A binder for this site has to cover a greasy, leucine-rich helical face while accommodating the charged side chains and loops around it. The target is a polymerase nucleotidyl transferase domain-containing protein from Sulfolobales, and the binder is a helical minibinder of 63 residues. All structures and binding outcomes here are computed predictions, and none comes from an experiment.

Target sequence: MRARNVSDAWKRFSLLSDLLELYKNEETQFKEYVSYLCERNYTVILFGSRARGDYKIYSDYDLLVIGEEMPKLPPTDAIELHFVKKEKLEDKIREFNTIVIDAFYEGKVICDKLNIYEDNKRKVLEKIKGLKRVKEGWVRENQH

Starting binder: MSDFERVLKSEKGEIVVEYILRRYERSGITEIDPREFFKAMRSVLKALDKNGDNLALLKAMMQ

Predicted complex (target, then binder):
């Protein structure tokens, strides 16, 4: 049996190389997955830290995907997929679903094949009147 | 050098890698799957970020 310290040193060096390659592949996988969605009848919105610009290199890509059917799952755990059926979108806004609200408030639309983005962004902006964004979500203005 | 590589070579990155390796050792895992390690590493880094990079806590958990 080889000494664990020697084996661990070899595994650690090889592991670094593997991790770097996996990271670069994740960026490529994100771009390909988004292209796949945008070639189909989806509206795709990037939100969260990657849309705000305050992300870290290990942050997820938060996607809101709106369409008729759940798409195939992302190829990497770095993509946080949030799917909403098109016919449920207005209900999600009315119920103040924070994923949907955040996506339309801060997000960047990548593609809008359903032609629904502008109308629903207007609905979200109306829904958040009198509220402000804080770390924990949304609170009424002039809260103590 | 990429920003990802800089994180891995930083004190934070080295502590996270060592933490996961010790968990593997305690669990009797002798072969490292790079994909699973990558997932674990990303998860720990995200948790540290949410907790203000509390490296002292992570170091204490390795004791």
């Amino acid at each position: 049996m080889r000494a664990r310290n020697v084996s661990d040193a070899w595994k650690r060096f090889s592991l670094l190389s593997d991790l770097l390659e996996l990271y670069k592949n994740e960026e490529t996988q994100f771009k390909e997955y988004v292209s796949y969605l945008c070639e189909r009848n989806y509206t795709v919105i990037l939100f969260g830290s990657r849309a705000r610009g305050d992300y870290k290199i290990y942050s997820d890509y938060d996607l809101l995907v709106i369409g008729e059917e759940m798409p195939k799952l992302p190829p990497t755990d770095a993509i946080e997929l949030h799917f909403v059926k098109k016919e449920k979108l207005e209900d999600k806004i009315r119920e103040f679903n924070t994923i949907v609200i955040d996506a339309f408030y801060e997000g960047k639309v990548i593609c809008d094949k359903l032609n629904i983005y502008e109308d629903n962004k207007r609905k979200v902006l109306e829904k958040i009147k009198g509220l402000k964004r804080v770390k924990e979500g949304w609170v009424r203005e002039n809260q103590h | 050098m990429s920003d990802f590589e800089r994180v891995l070579k930083s004190e934070k990155g080295e502590i996270v890698v060592e933490y996961i390796l010790r968990r593997y050792e305690r669990s009797g895992i002798t072969e490292i799957d790079p994909r699973e390690f990558f997932k674990a590493m990303r998860s720990v880094l995200k948790a540290l970020d949410k907790n203000g990079d509390n490296l002292a806590l992570l170091k204490a958990m390795m004791q």

At the start, binder F4 and L8 in helix 1 and F37 and F38 in helix 3 cover the target's leucines. Binder E18, R42 and K46 form salt bridges with target R12, E26 and D60, respectively. Each step mutates the best design so far and is compared with it, and mutations carry forward only when they improve on it.

Step 1 makes I32V and P34N. Carrying them, the predicted complex appears far less stable than the starting one. Binder I32, in a loop, originally grazes target L15, and P34 in helix 3 rests against target D18. The variant cannot be placed reliably, so its contacts are unknown. Losing proline's rigidity may unsettle the start of the helix, but the shorter loop side chain could also matter.

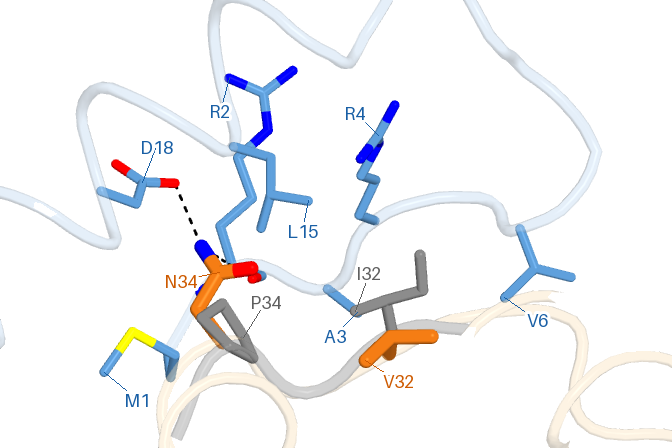
P34N and I32V near target R4, V6, L15 and D18, with old side chains gray, new ones orange and target residues blue. Dashes in these pictures mark polar contacts in a single prediction; some don't hold up in repeat predictions, and the text doesn't count them.

Step 2 tries E5L and L21Q. All told, this variant is predicted to bind much more weakly. Binder E5 in helix 1 lies against target L20, while L21 in helix 2 just reaches target R12. One mutation removes a charge and the other makes a hydrophobic position polar. No dependable binding arrangement emerges to show which does the harm.

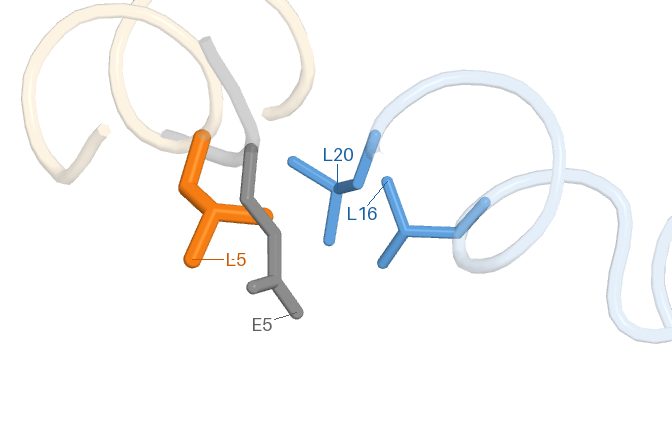
E5L beside target L16 and L20.

Step 3 combines V7I, L21F and I29M, which read as a loss for predicted binding. In helix 1, binder I7 keeps valine's contact with target I57. Binder F21 leans on target R12 and L15, loop residue M29 newly brushes target V6, and binder E25 also meets V6. Contact grows, so the contacts do not explain the loss.

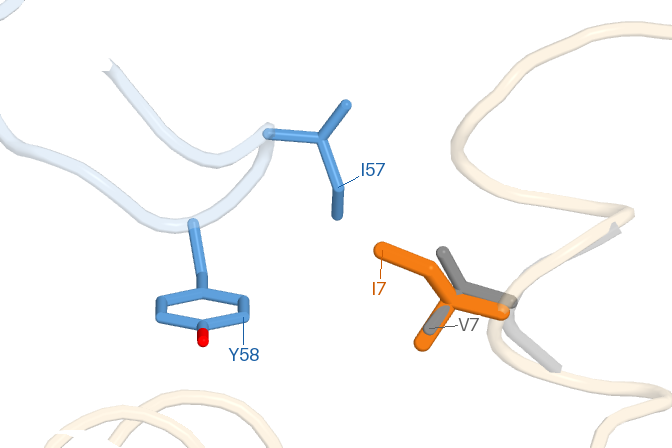
V7I beside target I57 and Y58.

Step 4 introduces V17Y and F38W. With both, the modelled complex appears more stable, and this becomes the best design so far. In helix 2, binder V17 hardly reaches target R12, whereas Y17 hydrogen-bonds to its backbone and lies across target R12, L15 and L16. In helix 3, binder F38 contacts target L19, L22, Y23 and E26, while W38 sits against L22 and I57 and hydrogen-bonds to E26.

Elsewhere, binder V7 gains target Y58, and binder L8 and M41 lose target L19. Both new rings offer a broad surface with a hydrogen-bond donor, which plausibly suits a greasy patch with polar edges, though neither can take the credit alone.

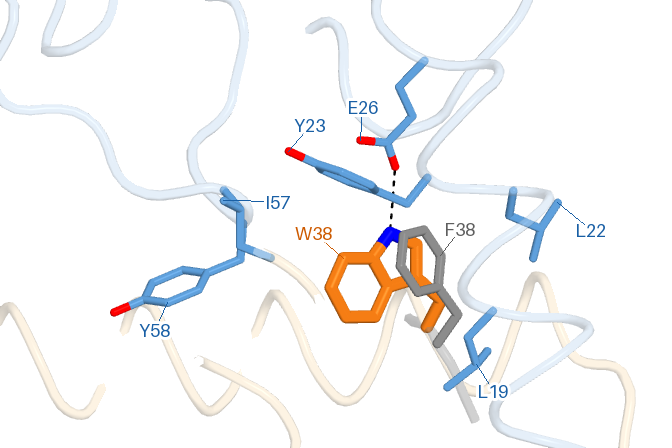
F38W among target L19, L22, Y23, E26 and I57.

Step 5 makes E25D, R35I and F37Y. Overall, the variant is expected to bind much more weakly. In helix 2, the shorter D25 loses glutamate's salt bridge to target R4. In helix 3, binder R35 bonds to the backbone of target P75 and pairs with D77, whereas I35 only touches target L22. Binder Y37 retains the contacts with target L15 and L19. The lost polar links are a likely cause, although a hydroxyl among leucines may also cost something.

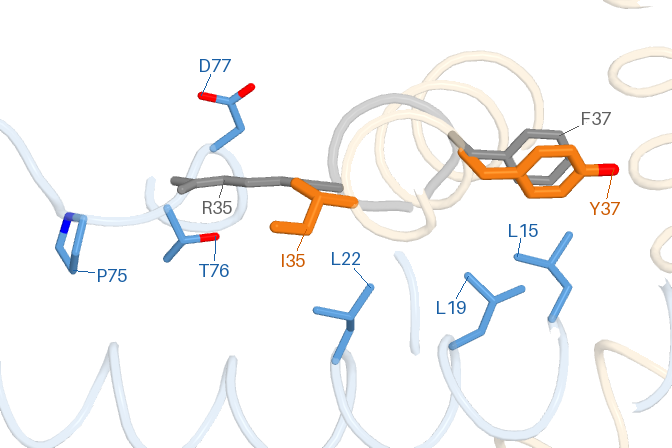
F37Y and R35I with target L15, L19, L22, P75 and D77.

Step 6 pairs D3F with Y17E, a large loss for computed binding. In helix 1, binder F3 settles against target I57, which aspartate only skims. Binder E17 forms a salt bridge with target R12 but gives up tyrosine's backbone hydrogen bond and its cover of target L15 and L16, and the binder shifts position. A charge pair may be a poor substitute for a ring over these leucines.

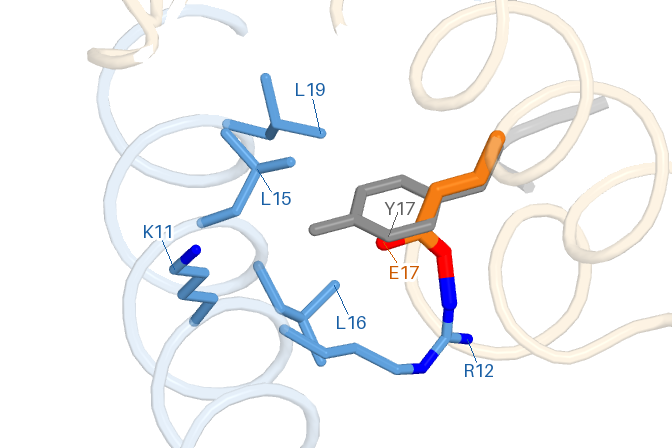
Y17E with target R12, L15, L16 and L19.

Step 7 tests V7A and E14R. Carrying these, the predicted complex appears less stable than the best design so far. Binder V7 touches target I57 and Y58, but the smaller alanine reaches only I57. Position 14 in helix 2 has no lasting target contact before or after. Reduced hydrophobic contact is the visible explanation, though the charge reversal could act at a distance.

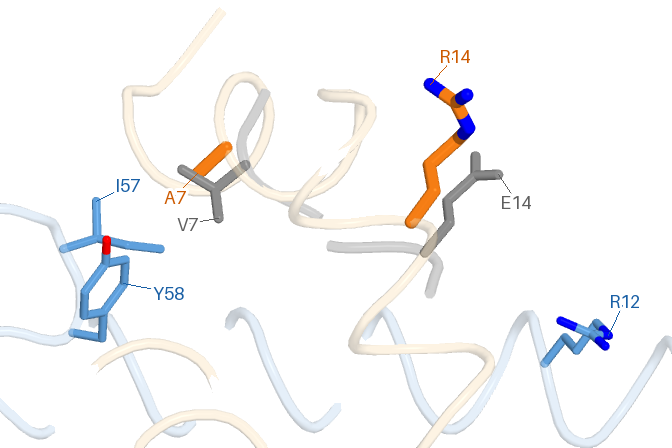
V7A and E14R with target R12, I57 and Y58.

Step 8 makes D3N and Y17F. All told, the variant is predicted to bind more weakly. Binder N3, like aspartate, only grazes target I57. Binder F17 still covers target R12, L15 and L16, but it has no hydroxyl to bond with the R12 backbone. That bond may be worth something in this setting, although D3N could contribute to the drop.

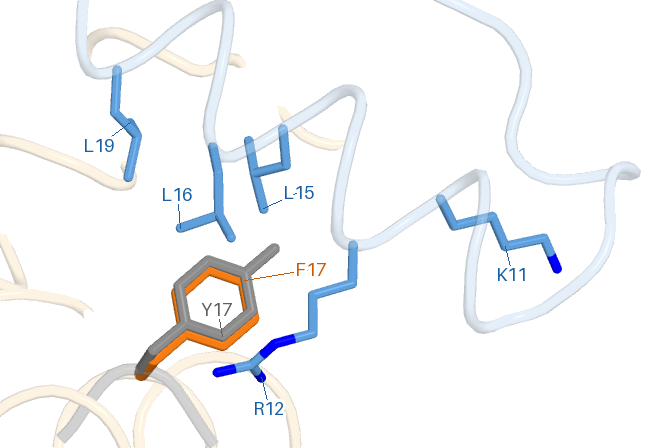
Y17F with target R12, L15, L16 and L19.

Step 9 brings D3K and R35Y, which amount to a large loss for predicted binding. Binder D3 has only a marginal contact with target I57, while R35 holds target P75 and D77. The variant has no trustworthy placement on the target. Tyrosine cannot reproduce arginine's salt bridge, which makes position 35 a reasonable suspect.

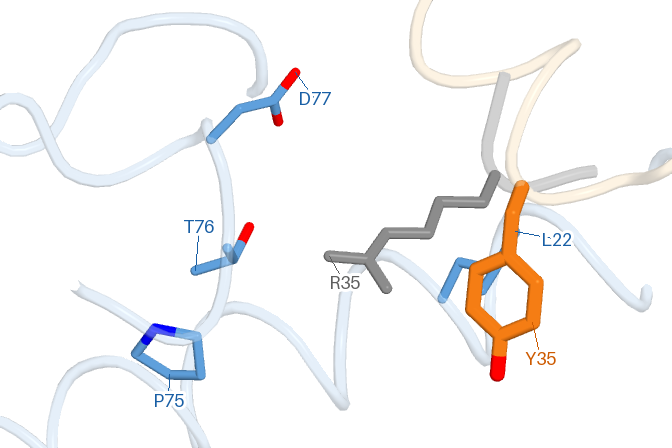
R35Y near target L22, P75, T76 and D77.

Step 10 makes W38R and K46M, both in helix 3. With them, the modelled complex appears far less stable. Binder R38 forms salt bridges with target E26 and D77 and lies along L22 and Y23, but lacks tryptophan's contact with target I57. Binder M46 stays beside target Y58 and D60 without lysine's salt bridge to D60, and binder R42 loses its own bridge to that aspartate. Leaving this acid unpaired and removing a large ring may outweigh the new charge pairs.

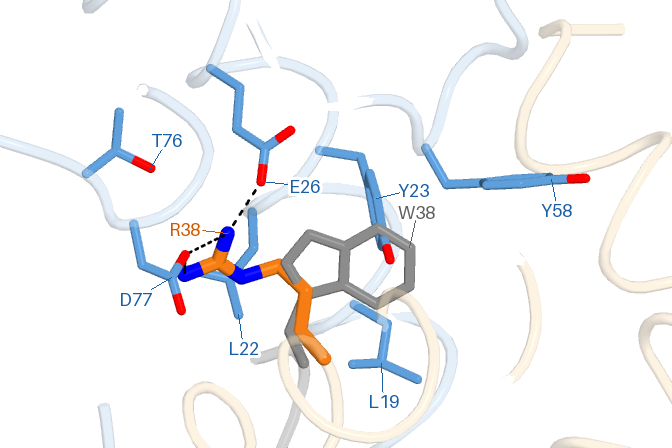
W38R among target L22, Y23, E26 and D77.

Step 11 combines Y17F with F37M. On balance, the variant is predicted to bind about the same, and it is not kept. Binder F17 again loses the backbone hydrogen bond, but now extends to target L19. Binder M37 preserves the contacts with target L15 and L19, and binder K12 no longer sits near the like-charged target K56. These changes may offset the missing bond, so the hydroxyl does not look indispensable.

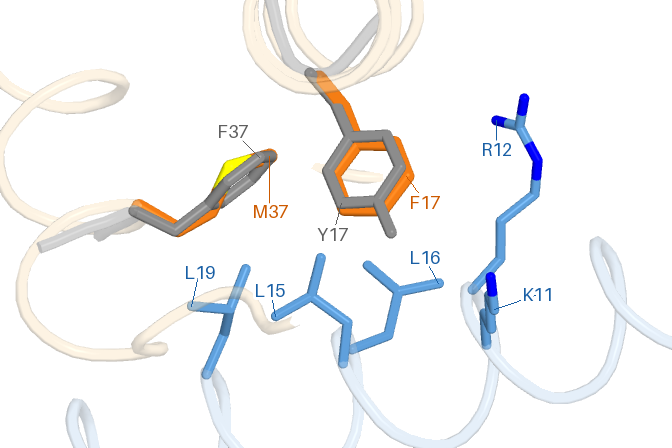
Y17F and F37M with target R12, L15, L16 and L19.

Step 12 tries K12L, R35Y and L45I, together a large loss for computed binding. Beforehand, binder K12 in helix 2 hydrogen-bonds to target Y58, binder L45 in helix 3 rests on the same tyrosine, and binder R35 engages target P75 and D77. Afterwards the binding geometry is too uncertain to read. Disturbing both patches at once may be too much, but no mutation is isolated.

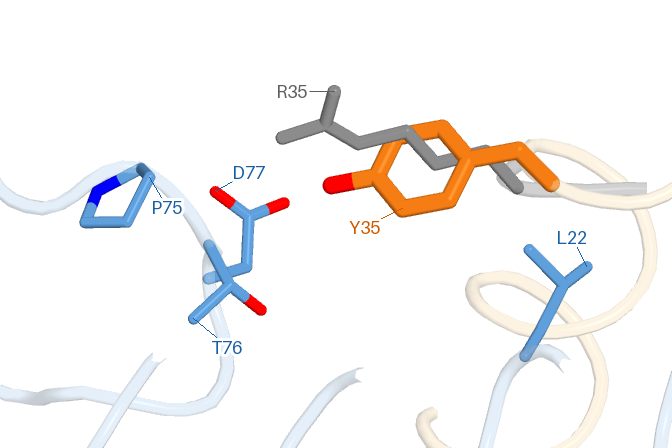
R35Y alongside target L22, P75, T76 and D77.

Step 13 introduces R42K and M62I. Carrying them, the predicted complex appears more stable, and both go forward. In helix 3, binder R42 pairs with target D60, bonds to the D77 backbone and touches Y58 and A78. Binder K42 keeps target Y58 and instead bridges E26 and D77, while binder W38 gains target L19 and Y23. Position 62 in helix 4 makes no persistent contact either way. Lysine's fit between two acids is the likelier explanation, although an indirect effect of M62I remains possible.

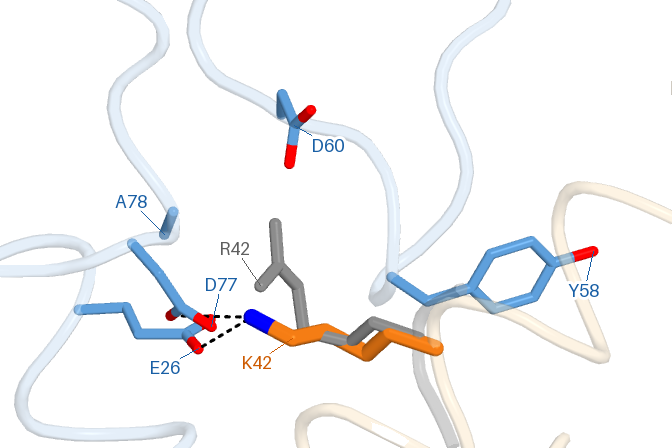
R42K among target E26, Y58, D60, D77 and A78.

Step 14 makes P34V and L45I. Taken together, they give a variant expected to bind much more weakly. Binder V34 keeps target D18 and trades L15 for L19, while binder I45 stays on target Y58. The salt bridge to target D77 passes from binder K42 to K39, and binder V7 loses Y58. Both new residues branch close to the backbone, which helices tolerate poorly, so helix 3 may sit less well.

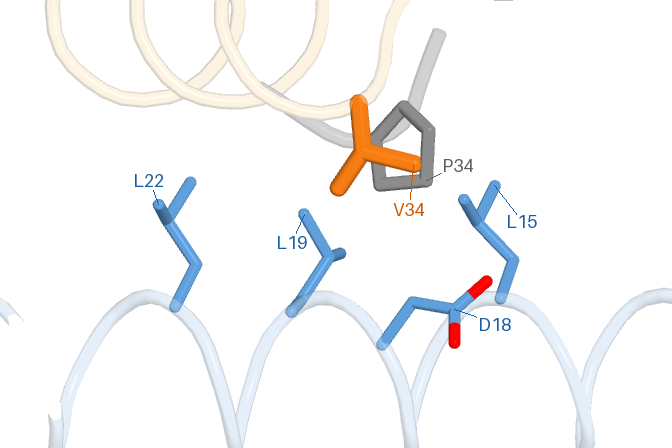
P34V beside target L15, D18, L19 and L22.

Step 15 combines E18V, I32L and A60K, which count as a gain for predicted binding and are all kept. In helix 2, binder V18 exchanges glutamate's salt bridge with target R12 for contact with target W10. Binder I32 touches only target L15, whereas L32 adds R4 and V6 and makes a backbone-to-backbone hydrogen bond with R4. Position 60 in helix 4 stays without a steady partner.

Binder Y17 now bonds to the backbone of target A9, and binder L21 meets target A9 and W10. In return, Y17 loses target L16 and binder P34 loses target L15. Closer engagement of the target's N-terminal stretch probably drives the gain, though the mutations cannot be separated.

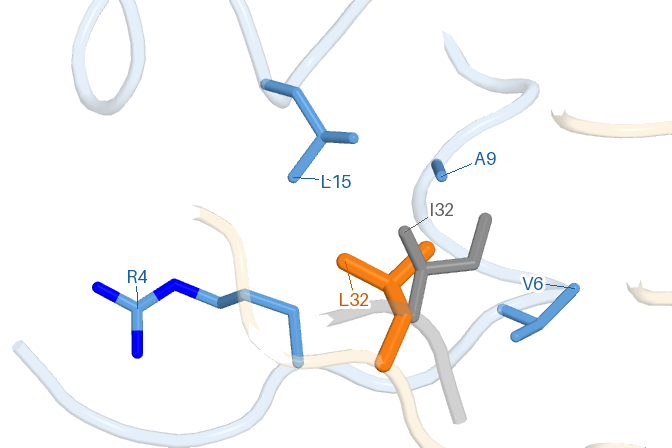
I32L with target R4, V6, A9 and L15.

Step 16 tests L32R and F37V. With these, the modelled complex appears less stable. Binder R32 loses target R4 and V6, including the backbone bond, and only brushes L15. The smaller binder V37 keeps target L15 but misses L19. The binder shifts, and its Y17 and L21 lose target A9 while V18 loses target W10. A charged loop residue and a smaller helix residue seem to loosen the hold on this region.

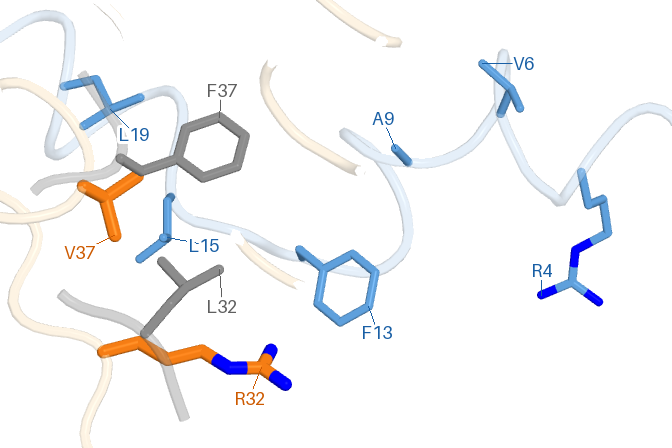
L32R and F37V with target R4, V6, A9, L15 and L19.

The best design overall comes from step 15. It carries V17Y, E18V, I32L, F38W, R42K, A60K and M62I, and is predicted to bind far better than the start, with a confidently modelled interface.

Final binder: MSDFERVLKSEKGEIVYVYILRRYERSGITELDPREFWKAMKSVLKALDKNGDNLALLKKMIQ

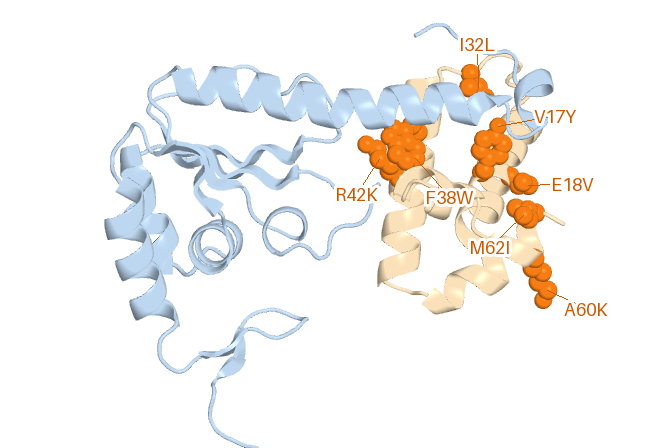
The final complex, with the target pale blue, the binder pale orange and side chains that differ from the start as orange spheres.

The predictions favor a hydrophobic center, with binder F4, L8, F37 and W38 covering the target's leucines and V7 against target I57 and Y58. Binder positions 17 and 38 suit large rings, preferably with a hydrogen-bond donor, although F17 together with M37 is tolerated. Nonpolar binder V18, L21 and L32 suit the stretch around target V6, A9 and W10. At the acidic edge, the predictions favor positive side chains, with binder K42 between target E26 and D77 and binder K46 beside target D60.

They disfavor charges at binder positions 17, 32 and 38, small side chains at 7 and 37, and replacement of P34, R35, L45 or K46. Each of these cautions rests on mutations made in combination, so the cost of any single one remains an inference.